# Mutating a nanobody against an AraC/XylS-type helix-turn-helix protein

The target was an HTH araC/xylS-type domain-containing protein from Streptomycetaceae.

Target sequence: MQYAFRRHLNTSPLTYLRTVRLDLARRQLLAAAAASTTITEVAARWGFTASHFAALYRRSYGHPPTLDLHTQP

Starting nanobody, numbered sequentially along the chain: QVQLVESGGGLAQAGGSLRLSCAASGRISSNYYMAWFRQPPGKEREFVAAGSKDGSTTYYADSVKGRFTISRDNAKNTVYLQMNSLKPEDTAVYYCAAIGSSTSAYARDRPYWGQGTQVTVSS

Every structure and binding outcome described here came from computational prediction rather than measurement.

## Y33E/Y59R

The nanobody's Y33, in CDR1, lay against target P64, T66 and L67, while its Y59, in CDR2, covered target R58, H63 and P64. Against the starting design, Y33E/Y59R was predicted to bind far more weakly. No reliable pose emerged. Two charges probably suited this partly nonpolar patch poorly, and the arginine may also have been repelled by target R58.

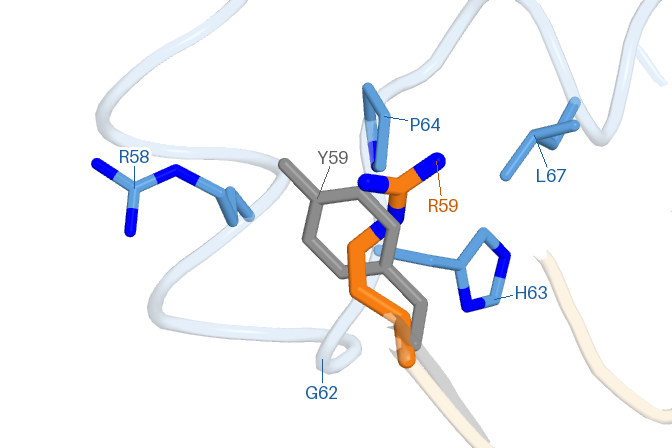
Y59R on the earlier pose near target R58, H63 and P64, with the old side chain gray, the new one orange and target residues blue. These views use one predicted model apiece and draw its polar contacts as dashes; only those that persist from model to model count as bonds in the text.

## Y59P/I99D

Here Y59 was changed along with CDR3's I99, which rested on target L67. The pair seemed to hurt predicted binding badly, and the nanobody could not be placed with confidence. Proline would lose the broad aromatic surface, and aspartate would put a charge against a leucine. Either could have been responsible.

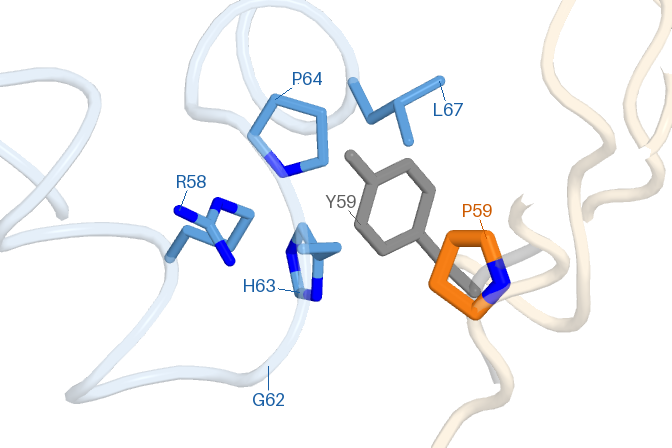
Y59P overlaid on the earlier pose beside target R58, H63 and P64.

## Y33N/G100D/T103I

Besides Y33, this design altered two CDR3 residues: G100, whose backbone hydrogen-bonded to target T66, and T103, which touched target I39 and made a backbone hydrogen bond to T40. Computed binding was far worse than that of the starting design, with no convincing pose. Asparagine may have been too polar for its nonpolar neighbors, and the other substitutions may have disturbed the loop's hydrogen bonds.

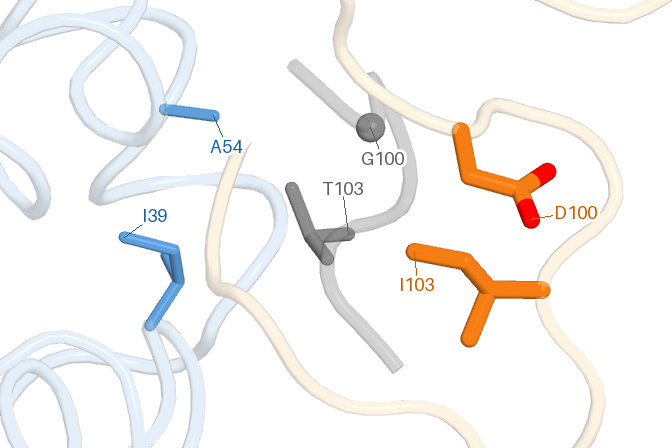
T103I and G100D on the earlier pose, with target I39 and A54.

## Y33L/Y106P/P111A

Y33 spanned target P64, T66 and L67. In CDR3, Y106 only grazed target T38, and P111 leaned on target H70. Compared with the starting design, the triple mutant was predicted to be stronger, and it became the current lead.

L33 kept only the contact with target L67, P106 settled against target S36 and T38, and A111 had no persistent partner. The nanobody's A107 and R108 also reached target L69 and A35, respectively. Moving a proline within CDR3 may have shaped the loop to fit better, although no mutation could be credited individually.

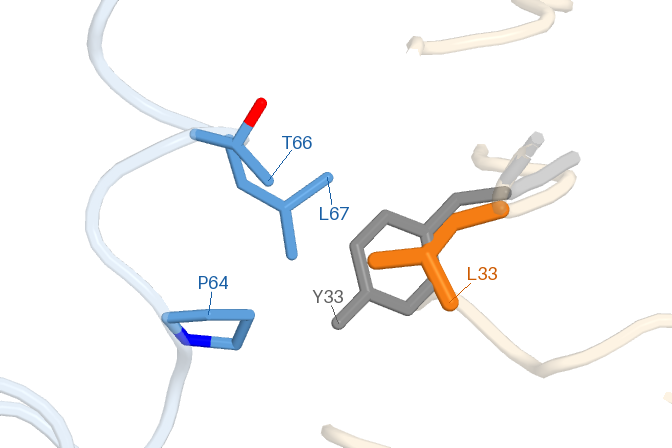
Y33L beside target P64, T66 and L67.

## I99V/T103D/R108P

In the current lead, I99 touched target T66 and L67, T103 paired its backbone with that of target I39 and T40, and R108 lay on target A35. These three CDR3 mutations appeared very damaging to predicted binding. No trustworthy pose remained to show why, but shortening a hydrophobic contact while constraining the loop with another proline may have been too much.

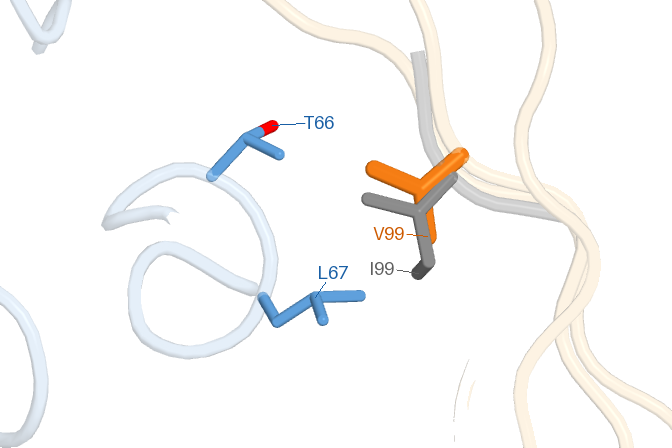
I99V overlaid on the earlier pose near target T66 and L67.

## I99P/R110K

I99 sat on target T66 and L67, whereas R110, also in CDR3, had no lasting target contact. Binding after I99P/R110K was modelled as far worse than the current lead's, and the complex was poorly defined. With lysine preserving the charge, I suspect the proline, which would remove a backbone NH and restrict the base of CDR3.

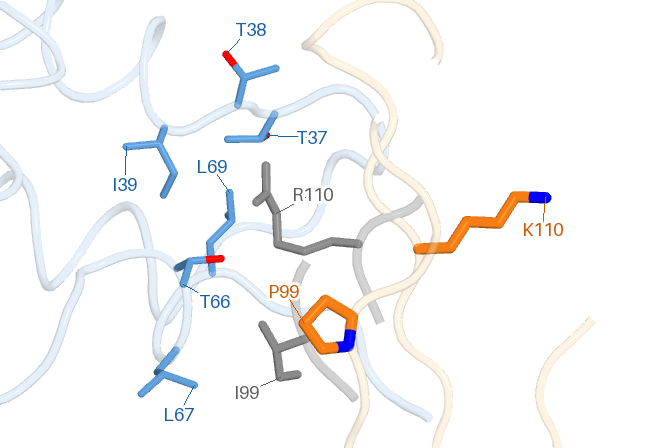
I99P and R110K on the earlier pose, with target I39, T66, L67 and L69.

## L33I/A107S

The nanobody's L33 contacted target L67, and its A107 contacted target L69. Relative to the current lead, L33I/A107S came out weaker in the prediction. The nanobody adopted a different pose, with I33 against target R21 and W46 and the S107 backbone hydrogen-bonded to target R18. Branching nearer the backbone at 33, or polarity at 107, may have unsettled the original fit.

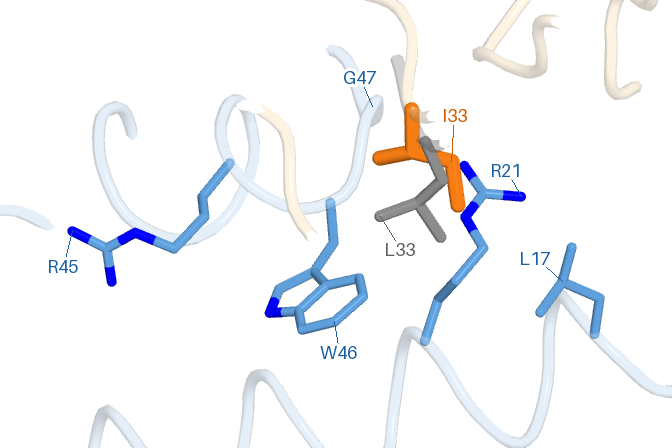
L33I near target R21 and W46, with the old nanobody superposed on the new pose.

## T103S/P106L

T103 held the backbone pairing with target I39 and T40, and P106 rested on target S36 and T38. This combination seemed to hurt computed binding. S103 merely brushed target I39 and A50, L106 found no stable partner, and the nanobody's I99 left target L67. A new hydrogen bond from R108 to the target's A35 backbone apparently did not compensate. Losing the proline may have loosened the loop.

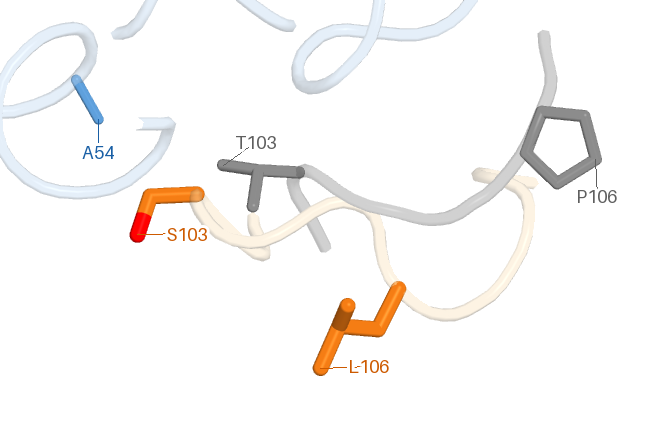
T103S and P106L with target A54, the old nanobody superposed on the new pose.

## P106Q/R110V

This design replaced P106, on target S36 and T38, and R110, which made no regular contact. Predicted binding fell far below that of the current lead, and no credible pose was found. A second setback on removing P106 suggested that its rigidity mattered, though valine at 110 could also have altered the loop.

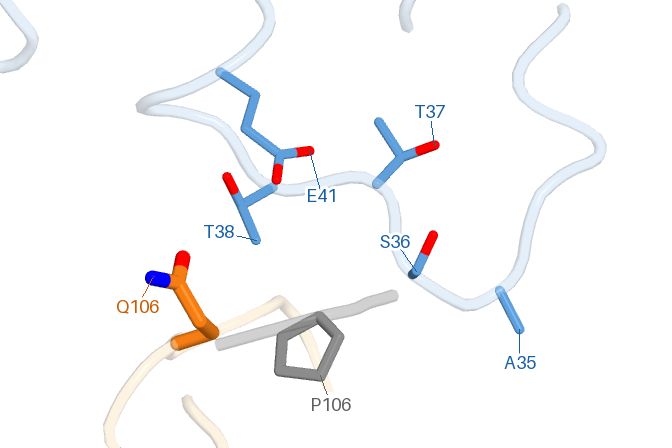
P106Q overlaid on the earlier pose near target S36, T37 and T38.

## L33Y/S102D/T103D

L33 touched target L67, CDR3's S102 had no steady partner, and T103 was paired with target I39 and T40. Against the current lead, this design was predicted to be about equivalent, and it was not carried forward.

Y33 regained target P64 and T66, D102 remained unengaged, and D103 preserved the backbone pairing. The nanobody's R110 gained a hydrogen bond to the target's L69 backbone, while its I99 lost target T66. Aspartate could therefore be accommodated at 103, probably because these main-chain bonds did not require threonine.

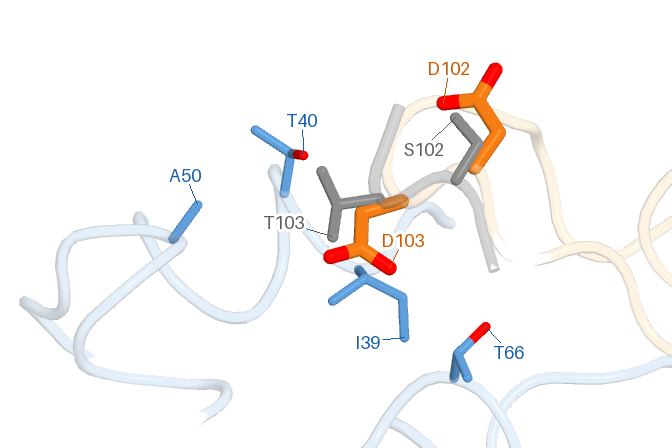
T103D and S102D with target I39, T40, A50 and T66.

## G100S/T103D

G100 bonded through its backbone to target T66, and T103 did likewise to target I39 and T40. Together, G100S/T103D seemed to help predicted binding, and this design became the current lead, retaining Y33L/Y106P/P111A.

S100 kept the bond to target T66. D103 lay against target T38 and I39 and now used its side chain to hydrogen-bond to T40 and to the backbone of I39 and T40. A carboxylate is well suited to capping exposed NH groups at the start of a helix, and serine may have steadied the loop. The gain came despite the nanobody's P106, A107 and R108 losing target S36, L69 and A35, respectively.

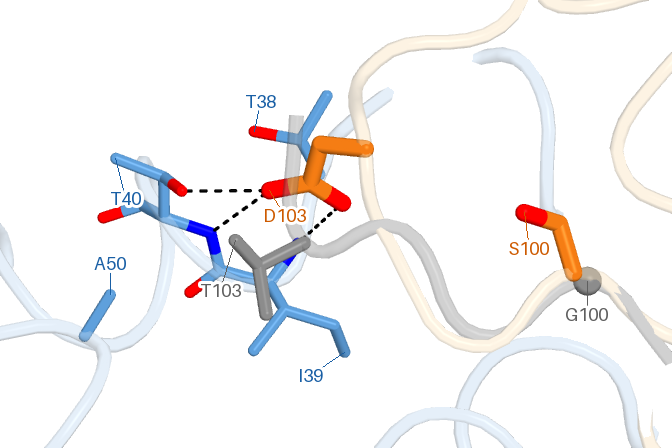
T103D and G100S with target T38, I39, T40 and A50.

## L33Y/I99V/R108P

In the current lead, L33 touched target L67, I99 now lay on target T66 and H70, and R108 had no consistent contact. Modelled binding after these mutations was worse than the lead's.

Y33 again covered target P64, T66 and L67, V99 traded target H70 for L67, and P108 stayed unengaged. The nanobody's D103 left target T38 and exchanged its side-chain bonds to the I39 and T40 backbone for main-chain pairing. Losing that cap may have outweighed the tyrosine's extra contacts.

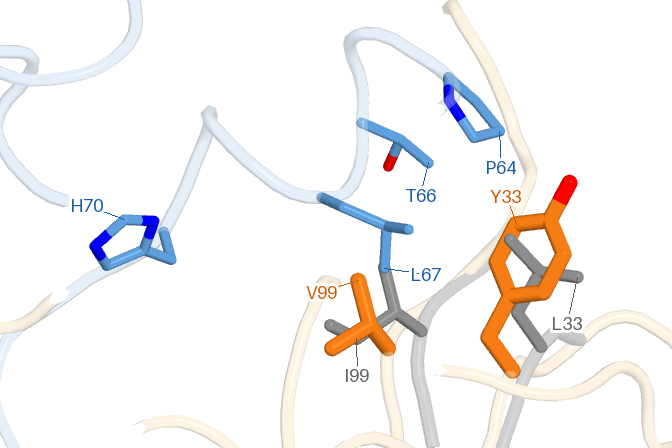
I99V and L33Y beside target P64, T66, L67 and H70.

## I99V/D109R

I99, on target T66 and H70, was changed together with CDR3's D109, which had no steady target partner. Next to the current lead, I99V/D109R was predicted to be weaker. R109 made no lasting contact, V99 again shifted from target H70 to L67, and D103 rearranged as before. The repetition suggested that isoleucine's extra carbon helped position CDR3, although valine was never tested alone.

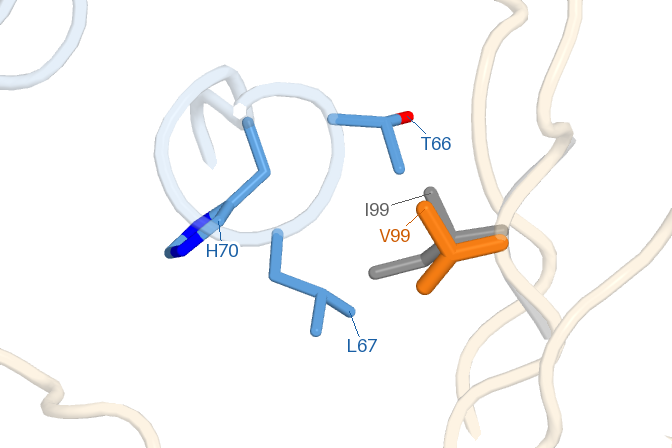
I99V beside target T66, L67 and H70.

## Y59N/S100G/D103Y

Y59 covered target H63 and P64, S100 bonded to target T66, and D103 capped target I39 and T40. These changes appeared to hurt predicted binding severely, leaving no dependable pose. Glycine had been tolerated at 100, so the likelier causes were the loss of the ring at 59 and a bulky tyrosine replacing the carboxylate.

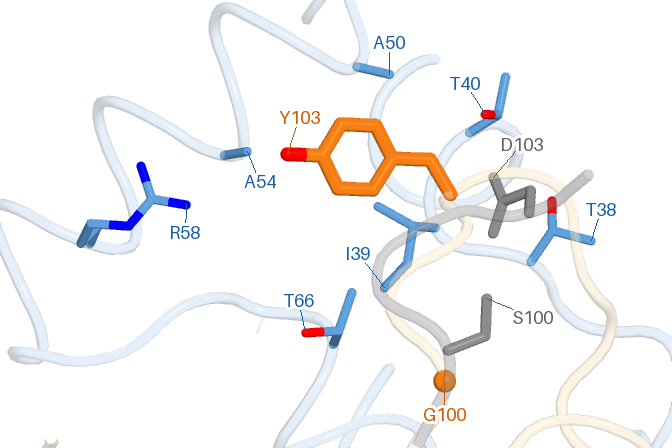
D103Y and S100G on the earlier pose, with target T38, I39, T40 and T66.

## A50S/Y59F/I99L

The nanobody's A50, in CDR2, touched target L67, Y59 lay on target H63 and P64, and I99 on target T66 and H70. Binding was computed to be far worse than that of the current lead.

S50 still met target L67, F59 added target R58 and L67, L99 kept only target H70, and framework F37 also reached H70. These contacts did not readily explain so large a drop, though a hydroxyl against L67 or the altered branching at 99 may have contributed.

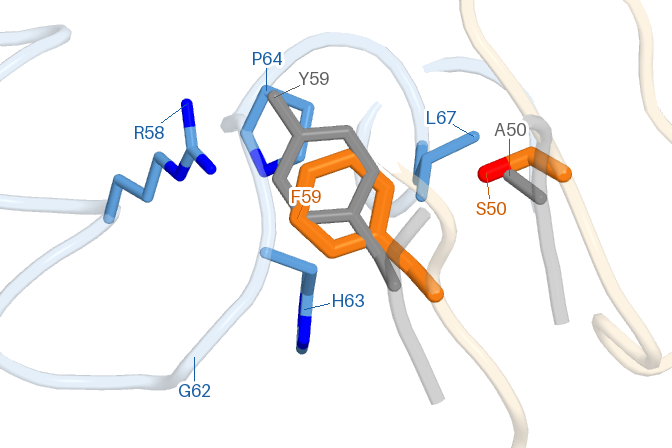
Y59F and A50S with target R58, H63, P64 and L67.

## D103S/A111T

D103 capped target I39 and T40, and A111 by now touched target H70. Versus the current lead, D103S/A111T was predicted to be weaker.

S103 reverted to main-chain pairing, while T111 stayed on target H70. The nanobody's F37 moved from target L67 to H70, and its I99 lost target T66 and H70. New contacts, from P106 to target S36 and from the A107 backbone to that of target A35, apparently could not offset the lost cap and packing.

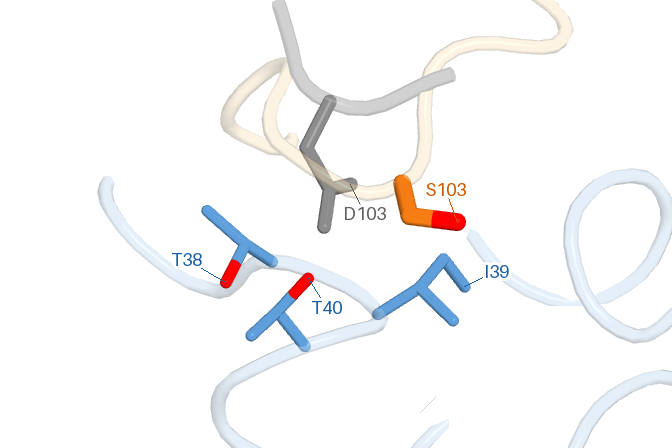
D103S beside target T38, I39 and T40.

## What the target wants from a binder

The best design overall carried Y33L/G100S/T103D/Y106P/P111A. It was predicted to bind far better than the starting nanobody, with moderate confidence in the modelled interface.

Final sequence: QVQLVESGGGLAQAGGSLRLSCAASGRISSNYLMAWFRQPPGKEREFVAAGSKDGSTTYYADSVKGRFTISRDNAKNTVYLQMNSLKPEDTAVYYCAAISSSDSAPARDRAYWGQGTQVTVSS

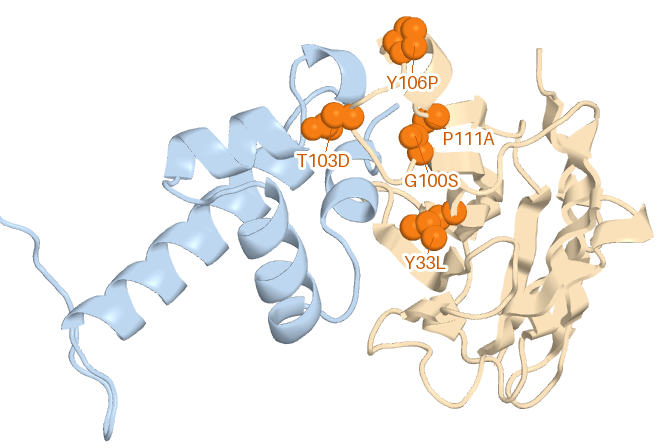
The final complex, with the target pale blue, the nanobody pale orange and side chains differing from the start as orange spheres.

The predictions favored nonpolar cover for target L67, supplied by the nanobody's L33 and A50 and framework F37 and F47, with Y59 over target H63 and P64. Tyrosine also fitted at 33. Target H70 was met by the nanobody's I99, A111 and W113, and target P73 by framework R45 and W113. Every design that replaced Y59 or I99 fared worse, even with similar side chains, though other mutations always accompanied those changes.

In CDR3, the predictions favored a small residue at 100 with its backbone bonded to target T66, proline at 106, and aspartate at 103. That aspartate capped target I39 and T40 in the design that also carried S100. They argued against charged or small polar side chains on the patch around target P64 and L67, bulky residues at 103, and additional prolines at 59, 99 or 108.